Editing a nanobody against a ketosteroid isomerase-related protein

The target is a ketosteroid isomerase-related protein from Bacteroidota: MSTPSQLLQDYLRFVSEGKAQQAFELFAEDGAIELPYLNSIGAPHRWAGKETLQAFFKGFPASFPNFHFKDIVIHIETDTQAFGEYHAEATRNGQPYQQHYMGRLVAENGKIKLLREALDMSQVINTAPKAK

The starting nanobody, numbered sequentially along its chain, is: QVQLVESGGGLVQAGGSLRLSCAASGFTKPIFQMAWYRQAPGKEREWVAAIIVGIGHTRYADSVKGRFTISRDNAKNTVYLQMNSLKPEDTAVYYCNVATFGPALGFPEYWGQGTQVTVSA

A model of the two together, with the target as the first chain:
Amino acid sequence: MSTPSQLLQDYLRFVSEGKAQQAFELFAEDGAIELPYLNSIGAPHRWAGKETLQAFFKGFPASFPNFHFKDIVIHIETDTQAFGEYHAEATRNGQPYQQHYMGRLVAENGKIKLLREALDMSQVINTAPKAK
Amino acid sequence: QVQLVESGGGLVQAGGSLRLSCAASGFTKPIFQMAWYRQAPGKEREWVAAIIVGIGHTRYADSVKGRFTISRDNAKNTVYLQMNSLKPEDTAVYYCNVATFGPALGFPEYWGQGTQVTVSA
């Protein structure tokens, strides 16, 4: 049974490799991704359940060309949770996207029950659609 | 059905002012950003100004900073562009643009048909 840190590392790897289906399959049937600080700009900030998560991962490569995680450090692990810091790079709306995450993963029965990430909102705003 | 309707264009002398409006209707997903673009004859379309709807954050192209102001009516899905100290170089078709929140953190965009602004010397 995968540990919380193994689940986080596998998630980050599958997303970076463009393996959307494999990333999706790490989640429990009632699993969720949350990005709570997207709420500050009125954005959707929680994707929960099988159909919603499958659609999220299927669409992710188009929204984030060349997206990959790097500089991954897992700082804390318990029997049920992992906490890490990691960076990401991508191209977004024709612009460089440089992101810094803090992520908390909750595991249940060897699957991801919750992945909750804090991120730099200035990077989201600065790569909003504009000419060029 | 999504609709973006621009109004307020016209002919104005250099140094004058115009106020553009764009009424947005028919959106079923939350709007992330409303923006103005322009296209002069023979040139590529260029971004002019944008407002992030949820927080009111505004951004401007360098060529219009201090002269143009983007704003939004909180009670309406209507965005405005107040254009002051107009120059002949501001002559263009001005387009309203809306970006919504799409799947997987995408920002699908929608365009109006444009309104002509002509600034005479």

All structures and binding effects described here are computed, and none has been measured.

What happens when the binder takes R59->I, F101->L and G106->S? It ranks far worse than the start, with no reliable placement on the target. Binder R59 sat near the like charge of target K130, F101 lay against the target loop G42, A43 and P44, and the G106 backbone hydrogen-bonded to target S63. Leucine may cover that loop less well than a flat ring, but the edits cannot be judged separately. The start remains the incumbent, the best design so far, on which each step builds.

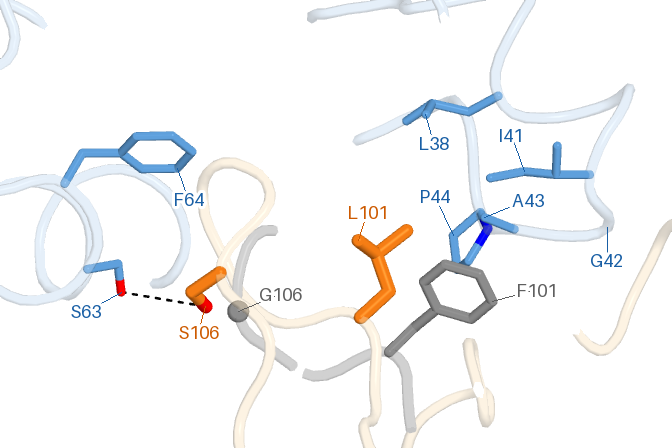
F101->L and G106->S near target G42, A43, P44 and S63, with old side chains gray, new ones orange and target residues blue. Here and below, any dashes link polar atoms that lie close in one sampled model; a bond that most other predictions lack is treated as absent in the text.

How do P103->I, A104->G and L105->G fare in the binder's CDR3 loop? The ranking is essentially unchanged, so the incumbent stays. G104 only grazes the target, and G105 keeps the backbone hydrogen bond to target R92 but gives up leucine's contacts with target L38, W47 and F64. I103 trades a backbone bond to target S63 for contact with A55 and F56, which may offset those losses.

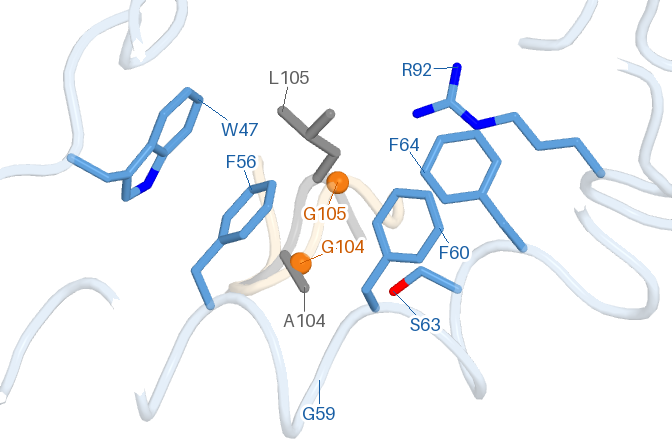
L105->G and A104->G near target W47, F56, F60 and F64.

What about G54->P, R59->I and L105->M? The modelled interface deteriorates, and the binding position becomes uncertain. Binder G54, in CDR2, only brushed target I41, but proline restricts the backbone and could reshape that loop. Methionine keeps position 105 hydrophobic, though it is more flexible than leucine. The edits are dropped.

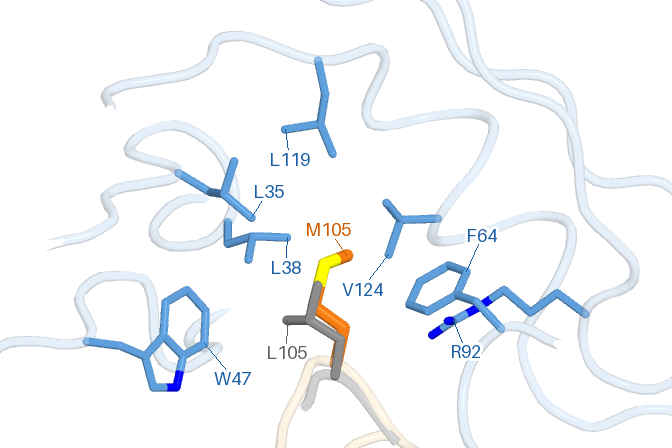
L105->M near target L35, L38, W47 and F64.

Now take I52->E, A104->M and F107->W: which way does the prediction move? Predicted affinity decreases sharply, and no dependable complex emerges. Glutamate brings a charge to where binder I52 skimmed the nonpolar target residues I125 and A128. The other edits enlarge side chains already in contact, A104 with the target helix at F56, G59 and F60, and F107 with target R92, A128 and P129. Crowding is plausible, and the incumbent stands.

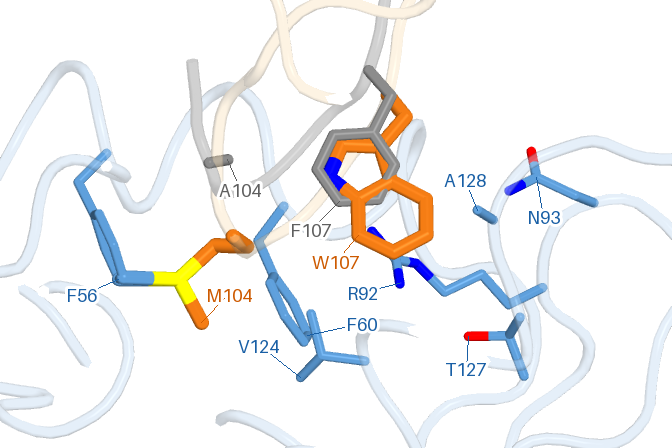
F107->W and A104->M near target F56, F60, R92 and A128.

What follows from F32->L, G54->N, L105->F and G106->S? The modelled interface improves, and this design becomes the incumbent. Binder F105 leaves target L38 but reaches L35, F56 and F60 while keeping W47 and F64, and a ring seems well suited to so aromatic a pocket. N54 settles against target I41 as L32 lets go of it, and binder I52 gains contact with target I125. There are costs: position 106 loses its bond to target S63, and framework Y37 loses its hold on target A131. The gain belongs to the edits as a group.

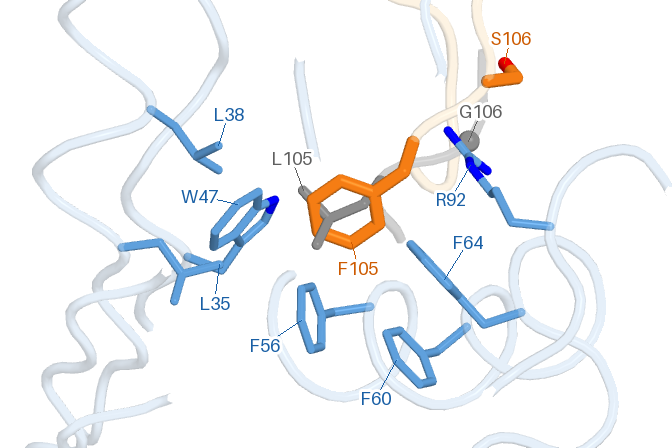
L105->F and G106->S near target L35, W47, F56, F60 and F64.

Where do R59->I, A99->M, A104->V and F105->I lead? They are predicted to destabilize the complex greatly, leaving no trustworthy pose, and are discarded. In the incumbent, binder R59 hydrogen-bonds to target N126, which an isoleucine side chain cannot do. The pocket loses its ring, and larger residues replace the alanines lying against target P129 and G59.

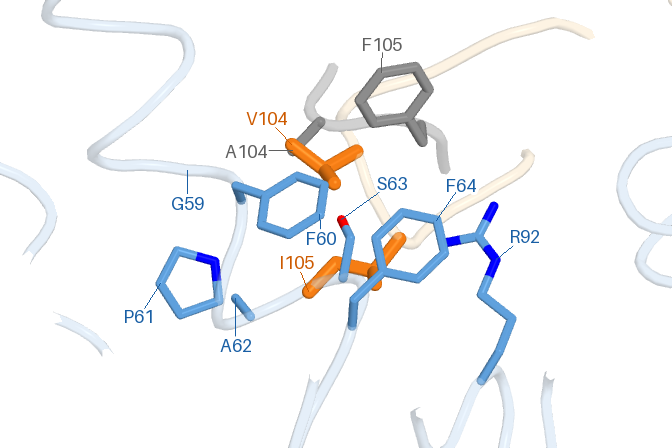
F105->I and A104->V, overlaid on the earlier pose, near target G59, F60, S63 and F64.

And if the edits are L32->G, N54->D, A104->R and F105->S? The design ranks far worse, and its docking is unresolved. Glycine removes the side chain that met target A128, aspartate puts a charge by target I41, and arginine needs much more room than alanine beside target G59. Serine offers the aromatic pocket little, although the earlier tie with G105 warns against blaming small size alone. Nothing is kept.

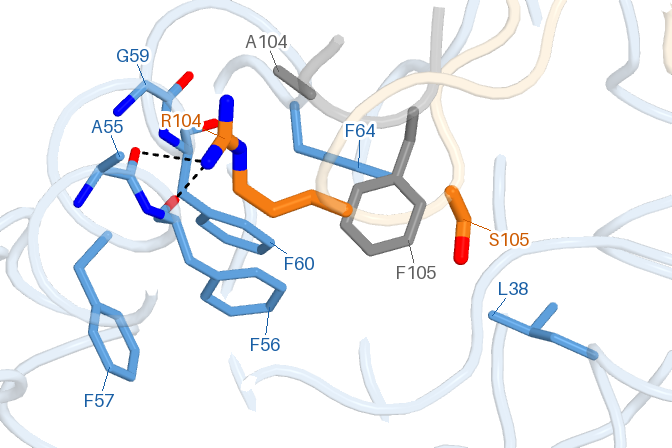
F105->S and A104->R near target F56, G59, F60 and F64.

How does the binder respond to P30->G, N54->Y, F101->M and F107->M? Its modelled interface deteriorates severely, with no convincing arrangement of the chains, so the incumbent holds. Binder F101 covered target I41 through P44, and F107 covered T127 through P129. Methionines there, along with glycine in CDR1, may make the loops too pliable, while tyrosine adds bulk beside target I41.

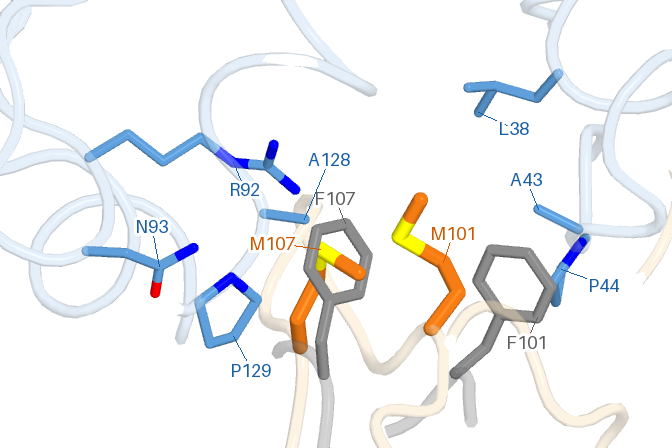
F101->M and F107->M near target A43, P44, A128 and P129.

What do I52->T, N54->Y, S106->V and E109->D do? Predicted affinity falls steeply, and these too are set aside. Threonine reduces the nonpolar surface that binder I52 offered target I41 and I125, and aspartate shortens the side chain resting on target P129. Valine adds branching near target S63. Tyrosine at 54 recurs, but without a credible pose its part is unclear.

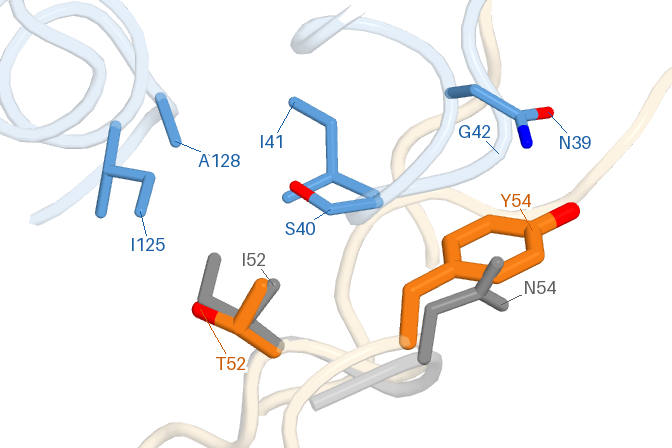
N54->Y and I52->T, overlaid on the earlier pose, near target I41, I125 and A128.

Consider P103->D, F107->N and E109->Q: what is their effect? They are predicted to stabilize the complex and are carried forward. Binder N107 gives up the ring's contacts with target T127 and A128, keeps P129, and hydrogen-bonds to R92 and N93. A small amide appears to suit this polar edge of the site. Binder S106 regains the backbone bond to target S63, while F105 loses its own to R92. Q109 still rests on target P129 and D103 hardly meets the target, so contacts say little about their roles.

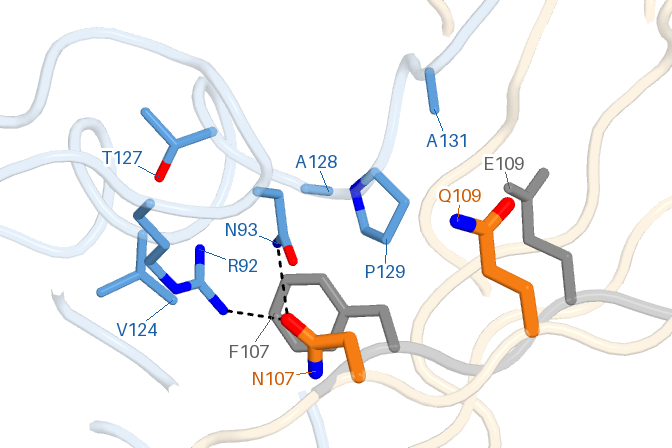
F107->N and E109->Q near target R92, N93 and P129.

What comes of K29->G, L32->F and N54->A? Predicted affinity increases, making this the incumbent. Back at position 32, phenylalanine spans target I41, A128 and P129, where leucine reached only A128, so it probably helps by bridging separate stretches of the target. Binder A54 keeps contact with target I41, though I55 loses it. Position 29 has no lasting contact before or after.

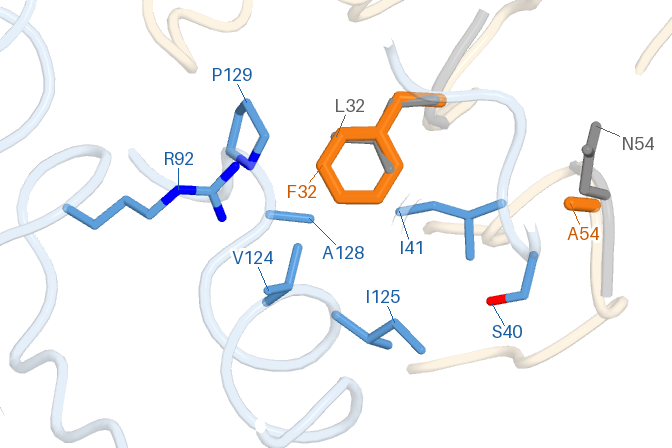
L32->F and N54->A near target I41, A128 and P129.

Next come F32->A, I52->F and F105->I; how does the ranking respond? It is far worse, and the edits are dropped. Binder A32 no longer holds the target. I105 keeps target L38 and F64 and makes a backbone bond to R92, but loses W47, F56 and F60. F52 adds target I41 and A128 to its contact with I125, yet a ring there apparently cannot make up for those removed elsewhere.

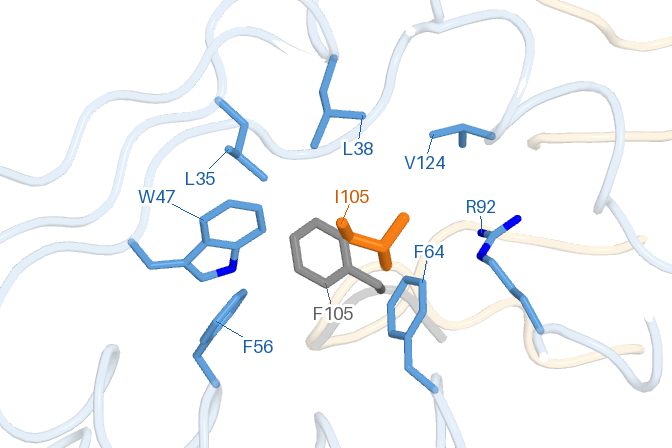
F105->I near target L38, W47, F56 and F64.

What is the verdict on F32->N, D103->I, A104->P and Q109->E? The modelled interface deteriorates badly and has no settled geometry, leaving the incumbent in place. Asparagine is a poor chemical match for the nonpolar target patch under binder F32. Proline lacks a backbone NH and could disturb the bond between binder position 104 and target S63. I103 and E109 have both appeared before in well-placed designs, making them weaker suspects.

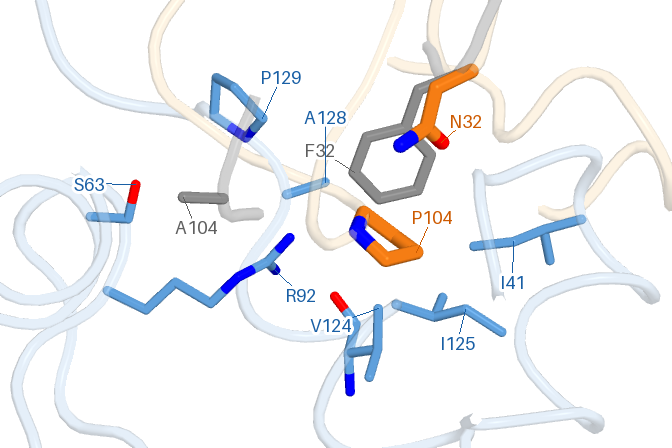
A104->P and F32->N, overlaid on the earlier pose, near target I41, S63, A128 and P129.

Suppose the binder takes F32->D, I52->F, F101->L and F105->I; what then? A large drop in affinity is predicted, with no believable binding mode, and the variant is discarded. The rings that met the target at I41 and P129, at the G42 to P44 loop, and in the aromatic pocket all vanish together. Aspartate also brings a charge to a nonpolar patch.

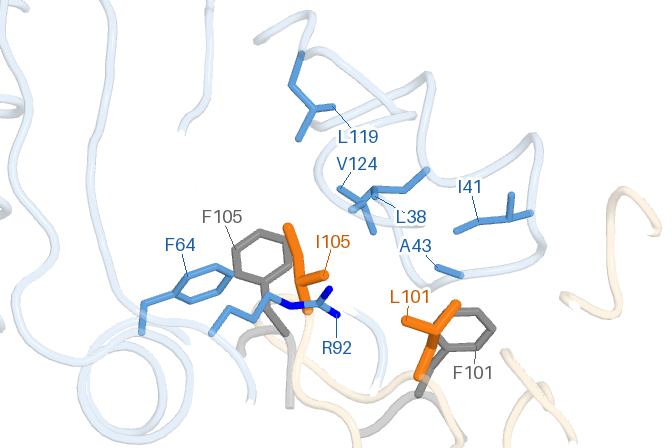
F105->I and F101->L near target L38, I41, A43 and F64.

How do A54->W, D103->S and A104->N compare with the incumbent? They rank far worse and are not kept. Yet binder W54 extends over target S40, I41 and G42 and hydrogen-bonds to the S40 backbone, while N104 adds bonds to target G59 and S63. The visible losses are modest: S103 drifts out of contact, and framework R45 leaves target K132. The contacts do not explain this result.

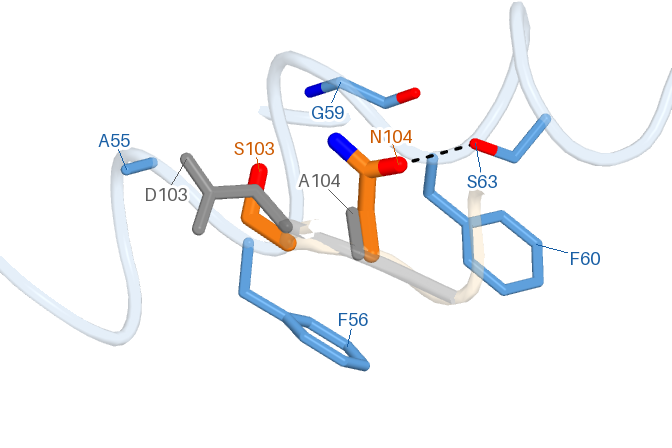
A104->N and D103->S near target F56, G59 and S63.

What changes with F101->I, S106->T and N107->Y? The complex is predicted to be much less stable, so the incumbent stays. Binder I101 reaches only target P44, abandoning I41, G42 and A43. T106 loses the backbone bond to target S63, and Y107 bonds to R92 but not N93. New contacts elsewhere, including those of binder Q109 and W111 with target A131, seem insufficient compensation.

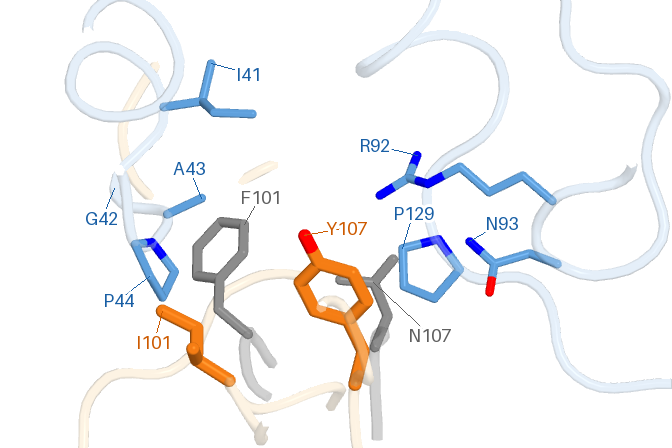
F101->I and N107->Y near target I41, P44, R92 and N93.

And how do I55->P, F101->E and S106->T turn out? Predicted affinity decreases greatly, no pose is well supported, and the edits are dropped. Glutamate sets a charge against the nonpolar target loop that binder F101 covered. Proline replaces a side chain touching target I125, and threonine may again upset the bond to target S63.

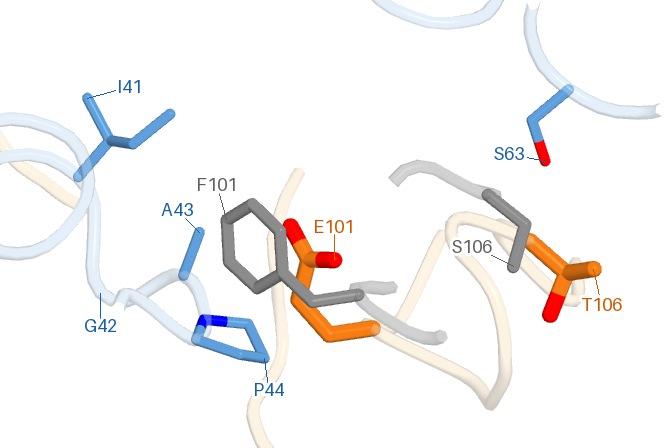
F101->E and S106->T near target I41, A43, P44 and S63.

What about P30->K, F32->P and F101->W? The modelled interface deteriorates markedly, and the incumbent is retained. Binder K30 loses proline's contact with target G42, and P32 merely brushes I41, leaving A128 and P129. W101 keeps target I41, A43 and P44 but misses G42. The weakened grip of CDR1 is a likely cause, so this step does not show that tryptophan alone is harmful.

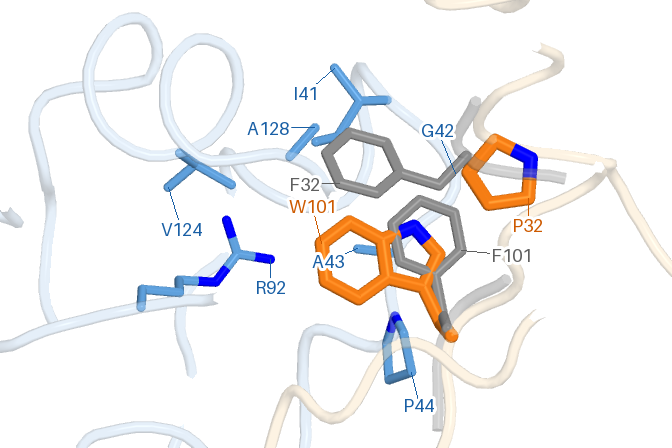
F101->W and F32->P near target I41, G42, A43 and P44.

The best design overall is the incumbent, which carries K29->G, G54->A, P103->D, L105->F, G106->S, F107->N and E109->Q. It ranks far better than the start, and its interface is predicted with confidence: QVQLVESGGGLVQAGGSLRLSCAASGFTGPIFQMAWYRQAPGKEREWVAAIIVAIGHTRYADSVKGRFTISRDNAKNTVYLQMNSLKPEDTAVYYCNVATFGDAFSNPQYWGQGTQVTVSA

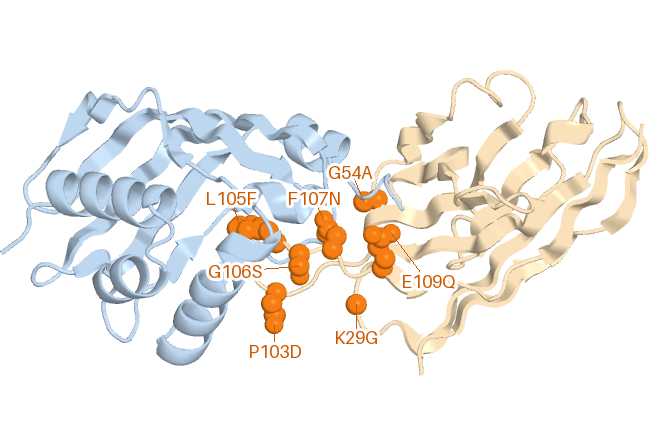
The whole final complex, with the target pale blue, the binder pale orange and side chains that differ from the start as orange spheres.

So what does this target want from a binder? Every step combined edits, so each preference is an inference. The predictions favor phenylalanine at binder 32 to bridge target I41, A128 and P129, at 101 to cover I41 through P44, and at 105 to fill the pocket of L38, W47, F56, F60 and F64. They favor a small residue at binder 104, backbone bonds from 104 and 106 to target S63, and asparagine at 107 for target R92 and N93. In support, binder I52 and I55 meet target I125, a compact residue at 54 meets I41, and Q33, A99, Q109 and the framework hold the target's tail from P129 to K132.

The predictions argue against anything larger than alanine at binder 104, large rings at 54, isoleucine at 59, replacing F101 or I52, and tiny or polar residues at 32. Extra contacts and hydrogen bonds do not by themselves guarantee a better predicted binder.